A phenylalanine on a short strand marks one end of this binding site, which otherwise lies mostly along helices. The target is a plant (Pentapetalae) protein containing an exocyst complex component Sec10-like alpha-helical bundle domain.

Target sequence: MFILSLTRVVASLSRVLEAAFNALEGLNKQAFLTELGTRLHKGLINHWQKFTFNASGGLRLKRDITEYGEFVHSFNAPSVDEKFEQLGIMANVFIVAPESLSTLFEGTPSIRGDAQRFIQLRDDYRSAKLASRLSSLWSS

The starting design is a 66-residue minibinder: MSSSSSGFSPAVREFLDALEEKALYLLEQRDADSSDITPIGGSSSRTMTEEELDARFAEFLRAARQ

Backbone model:
Amino acid sequence: MFILSLTRVVASLSRVLEAAFNALEGLNKQAFLTELGTRLHKGLINHWQKFTFNASGGLRLKRDITEYGEFVHSFNAPSVDEKFEQLGIMANVFIVAPESLSTLFEGTPSIRGDAQRFIQLRDDYRSAKLASRLSSLWSS
Amino acid sequence: MSSSSSGFSPAVREFLDALEEKALYLLEQRDADSSDITPIGGSSSRTMTEEELDARFAEFLRAARQ
């Protein structure tokens, strides 16, 4: 069986997009690419919520975000770029040690609003008592 | 009003749906087999295979060339 990689996914998507843009006239490319980037961002978030992660899984997610981020960066859609930048920062919640999470949120307040949801996806969420450790962040 | 998909024809929206679904299908297949990433309550149920998605791409491109 061929081992699936994100590089293969991105290459496949790029090939189909190139063919579509060559075949279509009158398509607003900027609007299309902005919508695709937005859907990919939402799709990644929805995908993650089906799983729990250890730190190695979090590193894999960061690589995925980097690859998708590079792909969508070529779309020249700043709102999508911002979304993927924030997603890359959010992936650190899976990677940093429990005692470092409050420092992470101190340094990156932009992710704090969504972070509670993703912290629950850590496989050590209960054993490291992360709800307790971070209770002051949830109160706002 | 939802602005993200407004202004696209039904055919273009189907193409966007297929692109999104293909991206998630491959990630889902990879992640379901990982020791570092564990499904929470059940596997994702994709109803369309990669071959079916690729057939939809081919159909869209053929229709777009007319």
């Amino acid at each position: 069986m061929f081992i699936l990689s994100l590089t293969r996914v991105v290459a496949s998507l790029s090939r189909v997009l190139e063919a579509a843009f060559n075949a279509l006239e009158g398509l607003n490319k900027q609007a299309f690419l902005t919508e695709l980037g937005t859907r990919l961002h939402k799709g990644l978030i929805n995908h993650w919520q089906k799983f729990t992660f250890n730190a190695s899984g979090g590193l894999r997610l960061k690589r995925d975000i980097t690859e998708y981020g590079e792909f969508v960066h070529s779309f020249n859609a700043p709102s999508v770029d911002e979304k993927f930048e924030q997603l890359g920062i959010m992936a650190n919640v899976f990677i940093v040690a429990p005692e470092s999470l409050s420092t992470l949120f101190e340094g990156t307040p932009s992710i704090r609003g969504d972070a509670q949801r993703f912290i629950q996806l850590r496989d050590d969420y209960r054993s490291a008592k992360l709800a307790s450790r971070l209770s002051s962040l949830w109160s706002s | 009003m939802s602005s993200s998909s407004s202004g696209f024809s039904p055919a273009v929206r189907e193409f966007l749906d297929a692109l999104e679904e293909k991206a998630l299908y491959l990630l889902e297949q990879r992640d379901a087999d990982s020791s570092d990433i564990t499904p929470i309550g059940g596997s994702s149920s994709r109803t369309m295979t990669e071959e079916e998605l690729d057939a939809r791409f081919a159909e869209f491109l053929r229709a777009a060339r007319q």

The binder's first helix runs across target Phe32, Leu36 and Arg39 toward His47. Its strand pairs with the target strand bearing that phenylalanine, Phe51, and its second helix rests against target Val16 through Leu24. However plausible they look, all structures and binding effects here are computed, not measured.

Mutant p.Arg30Glu leaves predicted target binding preserved. In the first helix, binder Arg30 forms a salt bridge with target Asp64 but lies near the like-charged Arg60. Glutamate touches target Ser5 and makes a backbone hydrogen bond with Arg60, yet now faces Asp64, perhaps trading one repulsion for another. Arginine stays.

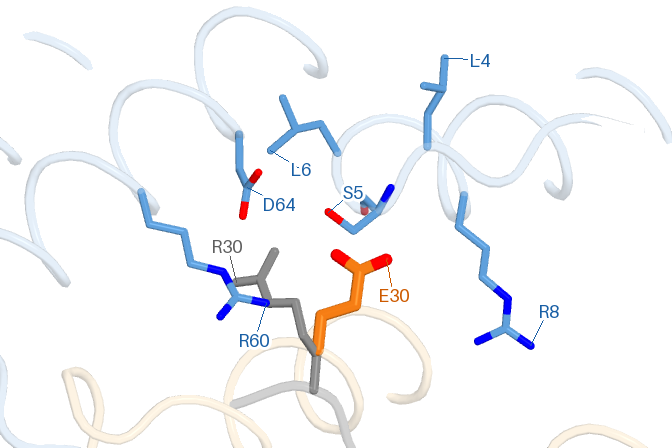
Binder p.Arg30Glu near target Ser5, Arg60 and Asp64, with the old side chain gray, the new one orange and target residues blue. Dashes in these pictures mark polar contacts in a single prediction; only those that persist from model to model count as bonds in the text.

Binding after p.Ile37Asn with p.Ile40Val is predicted to be reduced. Binder Ile37, on the strand, packs against target Phe51, Phe53 and Gly57, while Ile40, just beyond it, covers target Lys50 through Thr52. The mutant cannot be placed reliably, so its contacts are unknown and neither edit can be singled out. Both are dropped.

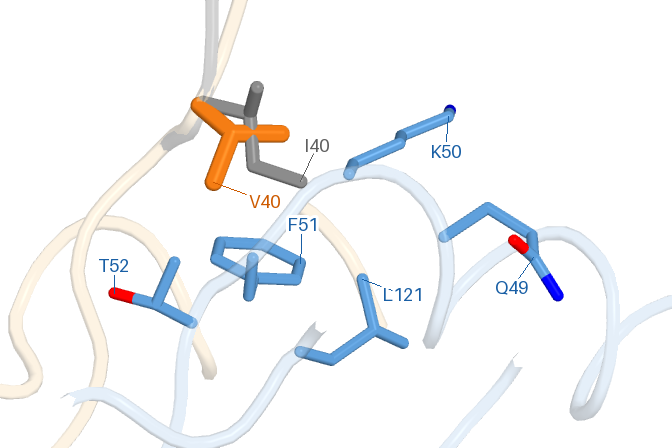
Binder p.Ile40Val beside target Lys50, Phe51 and Thr52.

Let's talk about p.Ile37Tyr, which doesn't change predicted binding. The ring keeps isoleucine's contacts with target Phe51, Phe53 and Gly57 and also reaches Arg60. This patch seems to accept a larger side chain without rewarding it, and the working design keeps isoleucine.

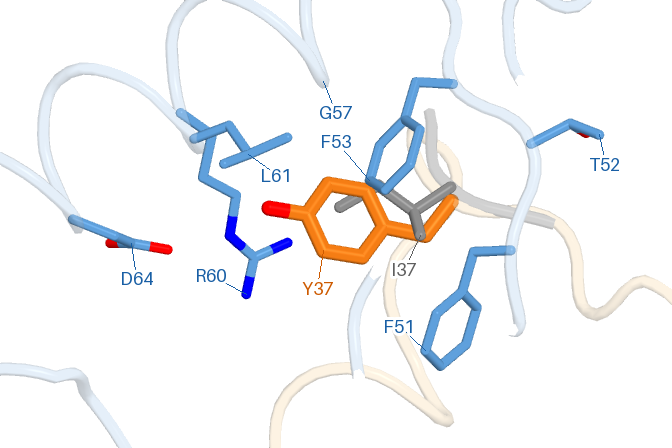
Binder p.Ile37Tyr among target Phe51, Phe53, Gly57 and Arg60.

The modelled interface for p.Glu20Asp with p.Glu50Tyr is likely worse than the working design's. Binder Glu20, in the first helix, forms a salt bridge with target Arg39, as Glu50, in the second, does with target Arg8. Shortening one acid and removing the other could disturb both, but no dependable pose emerges to show this. Neither edit is kept.

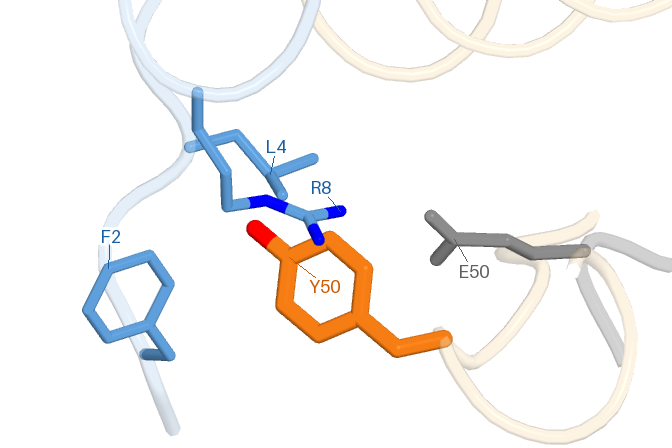
Binder p.Glu50Tyr, laid onto the earlier design's pose, near target Phe2, Leu4 and Arg8.

Mutant p.Glu28Leu preserves computed binding. Late in the first helix, the binder gives up a salt bridge with target Lys50 and instead packs against target His47 and Phe51. The hydrophobic gain may simply offset the lost charge pair. Glutamate remains.

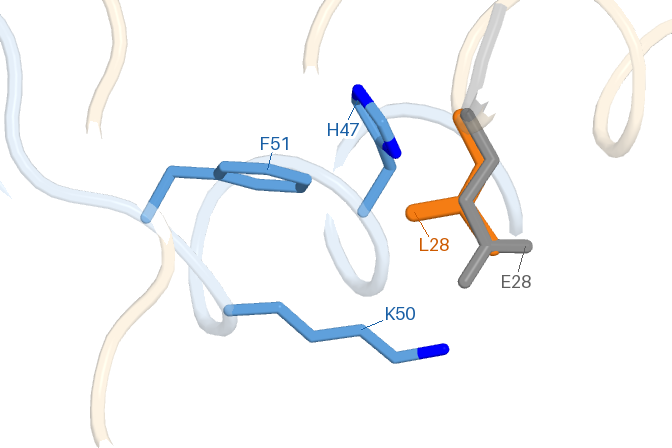
Binder p.Glu28Leu beside target His47, Lys50 and Phe51.

Binding after p.Ser4Gly is improved in the prediction. Neither serine nor glycine in the binder's N-terminal loop touches the target steadily, and elsewhere binder Leu19 loses contact with target Val16. The contacts do not explain the gain. Gly4 enters the working design.

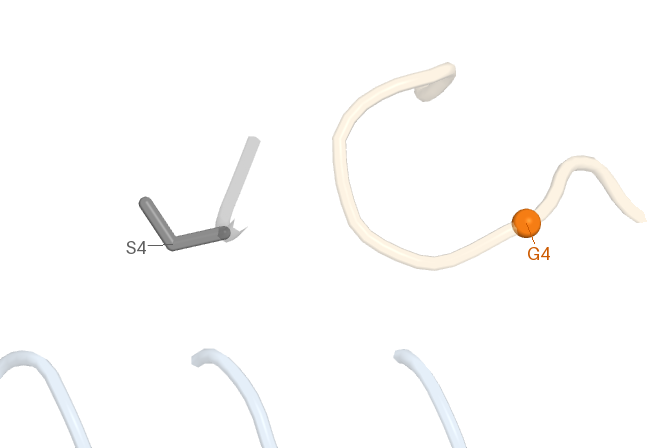
Binder p.Ser4Gly, with the old binder laid onto the new pose and no target residue close enough to draw.

Consider p.Ala64Glu, which is predicted to hurt binding. Both side chains, near the end of the binder's second helix, pack against target Leu24, and a charge may be unwelcome beside that leucine. Farther off, binder Leu27 loses target Tyr68 while binder Leu19 regains target Val16. Alanine stays.

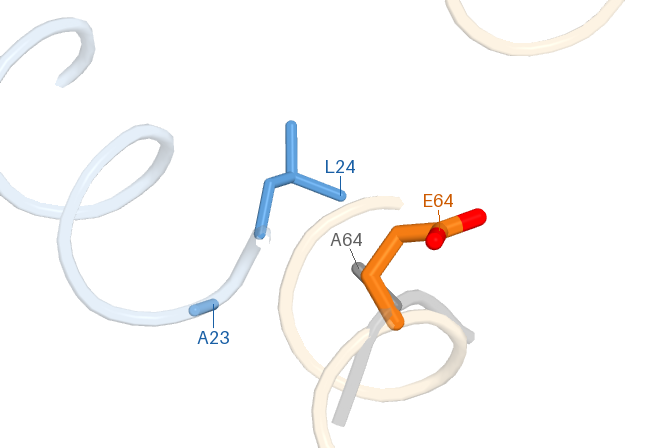
Binder p.Ala64Glu next to target Ala23 and Leu24.

The predicted interface for p.Lys22Tyr with p.Leu26Val is likely better than the working design's. In the first helix, binder Lys22 touches only target Leu13, whereas tyrosine spreads over Val9, Ser12 and Leu13, a largely nonpolar surface that plausibly suits a ring. Binder Val26 keeps leucine's contacts with target Leu4, Leu6 and Val9 but loses Ser5. Binder Glu50 also gains a hydrogen bond to target Ser12. The two edits' contributions cannot be separated, and both carry forward.

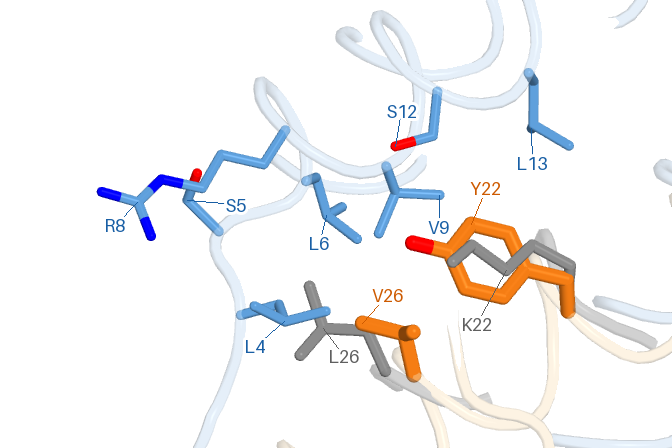
Binder p.Lys22Tyr and p.Leu26Val along target Leu4, Leu6, Val9, Ser12 and Leu13.

Mutant p.Val12Ala shows preserved binding in the model. Early in the first helix, binder Val12 packs against target Leu27 and Phe32, while alanine only grazes Phe32. That packing appears dispensable, though removing it earns nothing, and valine is retained.

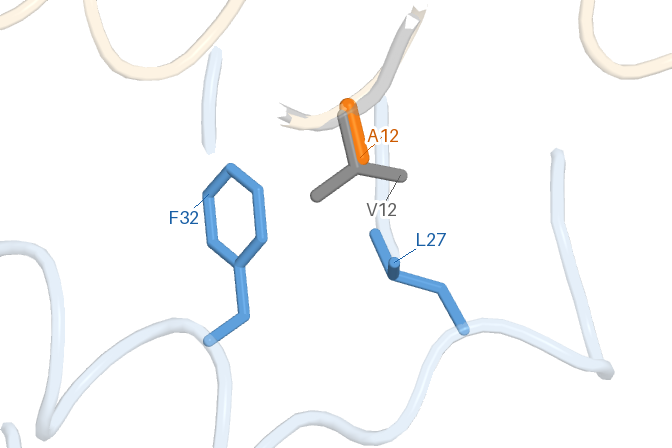
Binder p.Val12Ala near target Leu27 and Phe32.

Predicted binding after p.Pro39Asp is unchanged. Proline and aspartate both lean on target Phe51 from the binder's strand, and the acid forms no salt bridge with nearby target Lys50. Proline is kept.

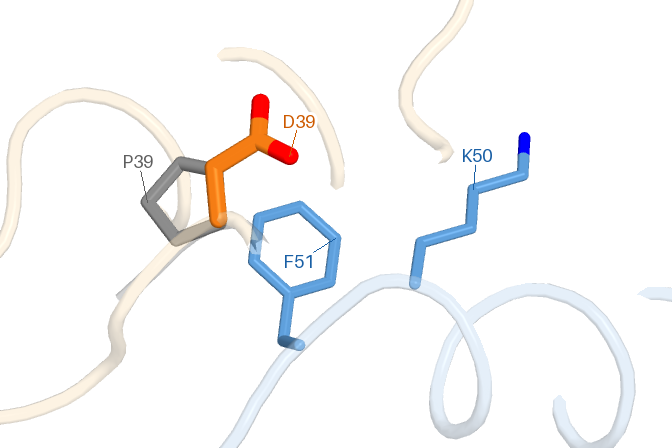
Binder p.Pro39Asp beside target Lys50 and Phe51.

Let's look at p.Phe8Leu, which makes no difference to expected binding. In the loop before the first helix, binder Phe8 covers target Ala31, Phe32 and Glu35, and leucine holds only Glu35. This edge of the site seems forgiving of a smaller side chain. The edit is not adopted.

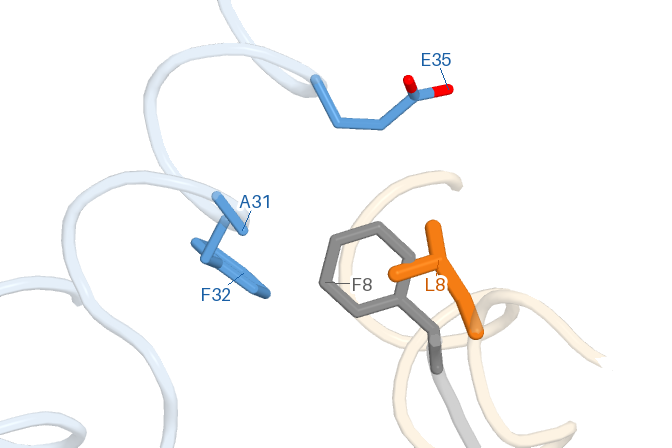
Binder p.Phe8Leu near target Ala31, Phe32 and Glu35.

The computed interface for p.Ile37Asp is likely worse than the working design's. Aspartate gains a salt bridge with target Arg60 but abandons Phe51, Phe53 and Gly57, and neighbouring binder Asp36 loses its hydrogen bonds to target Asn54. Given the tyrosine and asparagine mutants, the likely lesson is that nonpolar bulk here steadies the strand pairing. Isoleucine stays.

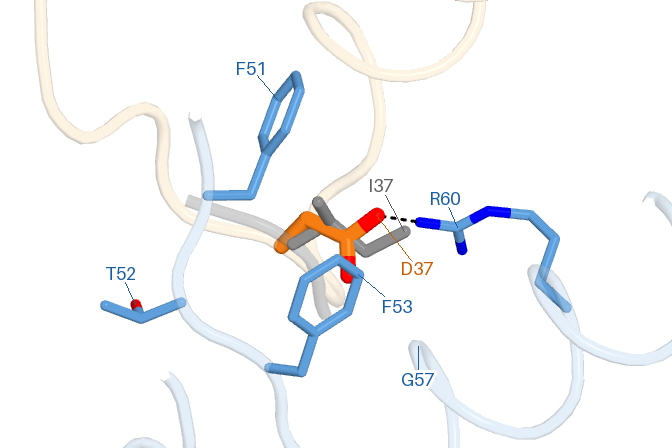
Binder p.Ile37Asp among target Phe51, Phe53, Gly57 and Arg60.

Mutant p.Val26Asn enhances predicted binding. Binder Val26 touches target Leu4, Leu6 and Val9, whereas asparagine touches only Val9, and binder Leu53 newly packs against target Ser12. The helices may settle a little differently, but the contacts offer no clear reason for the gain. Asn26 joins the working design.

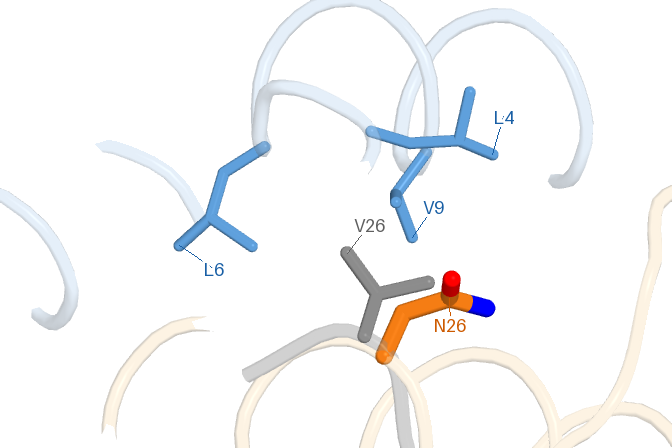
Binder p.Val26Asn beside target Leu4, Leu6 and Val9.

Binding after p.Glu50Met is expected to be unchanged. Binder Glu50 now hydrogen-bonds to target Ser12 and forms a salt bridge with Arg15, and methionine merely brushes both. These polar contacts seem to add little, perhaps because water competes for them. Glutamate remains.

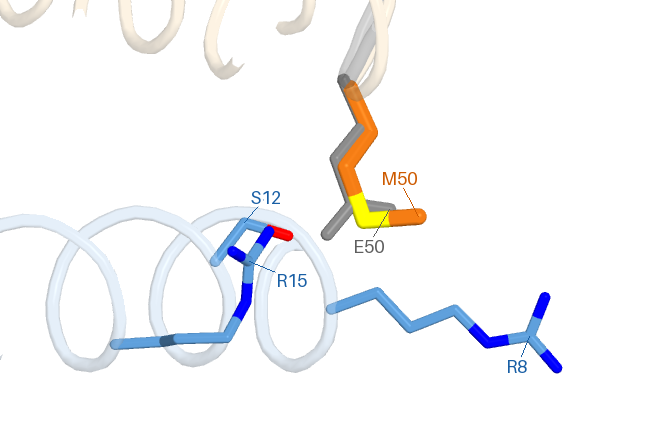
Binder p.Glu50Met near target Arg8, Ser12 and Arg15.

Let's turn to p.Leu16Phe with p.Leu53Tyr, a pair predicted to hurt binding severely. In the first helix, binder Phe16 keeps leucine's contacts with target Phe32, Glu35, Leu36 and Arg39. In the second, Tyr53 loses leucine's hold on target Ser12 and Val16, and binder Glu50 loses its hydrogen bond to target Ser12. Either ring could be too bulky, and neither is tried alone. Both leucines stay.

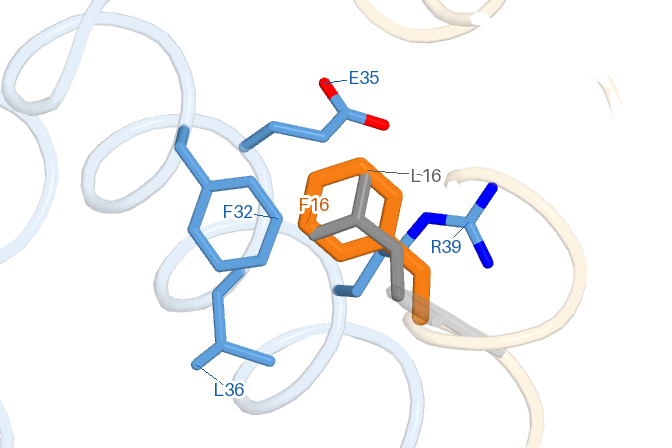
Binder p.Leu16Phe against target Phe32, Glu35, Leu36 and Arg39.

The modelled interface for p.Pro39Leu is likely equal to the working design's. Leucine keeps proline's contact with target Phe51 and adds Lys50, while binder Leu27 and Arg30 lose target Asp64 and Leu6, respectively. With aspartate also neutral, this strand position appears tolerant. Proline stays.

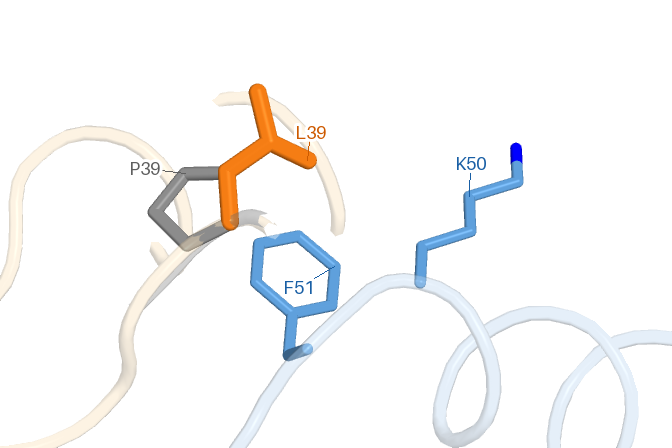
Binder p.Pro39Leu beside target Lys50 and Phe51.

The best design overall carries p.Ser4Gly, p.Lys22Tyr and p.Leu26Asn, the last reached through valine. Its interface is confidently modelled, and its predicted binding is far better than the starting design's.

Final sequence: MSSGSSGFSPAVREFLDALEEYALYNLEQRDADSSDITPIGGSSSRTMTEEELDARFAEFLRAARQ

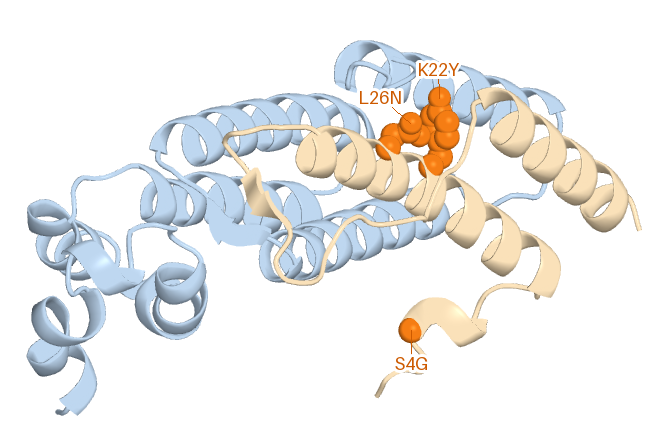
The final complex, with the target pale blue, the binder pale orange and side chains that differ from the start as orange spheres.

The predictions favor a binder that pairs its backbone with target Lys50 through Asn54 and covers target Phe51 and Phe53 with isoleucine or tyrosine at binder position 37. Along the helices, they favor leucine at binder positions 16 and 53, facing target Phe32 and Val16 respectively, and tyrosine at 22 over target Val9 through Leu13, although each is edited only as part of a pair. Binder Phe15, Leu19 and Phe57 supply further hydrophobic packing, and Asp17 and Glu20 meet target Arg39, but none is tested alone. Asparagine at binder position 26 and glycine at 4 are preferred for unclear reasons, while positions 8, 12, 28, 30, 39 and 50 tolerate the single edits tried.

The models argue against trading the packing at binder position 37 for a salt bridge, placing an acid at 64 against target Leu24, and putting aromatic rings at both 16 and 53. They also disfavor Asn37 combined with Val40, and Asp20 combined with Tyr50.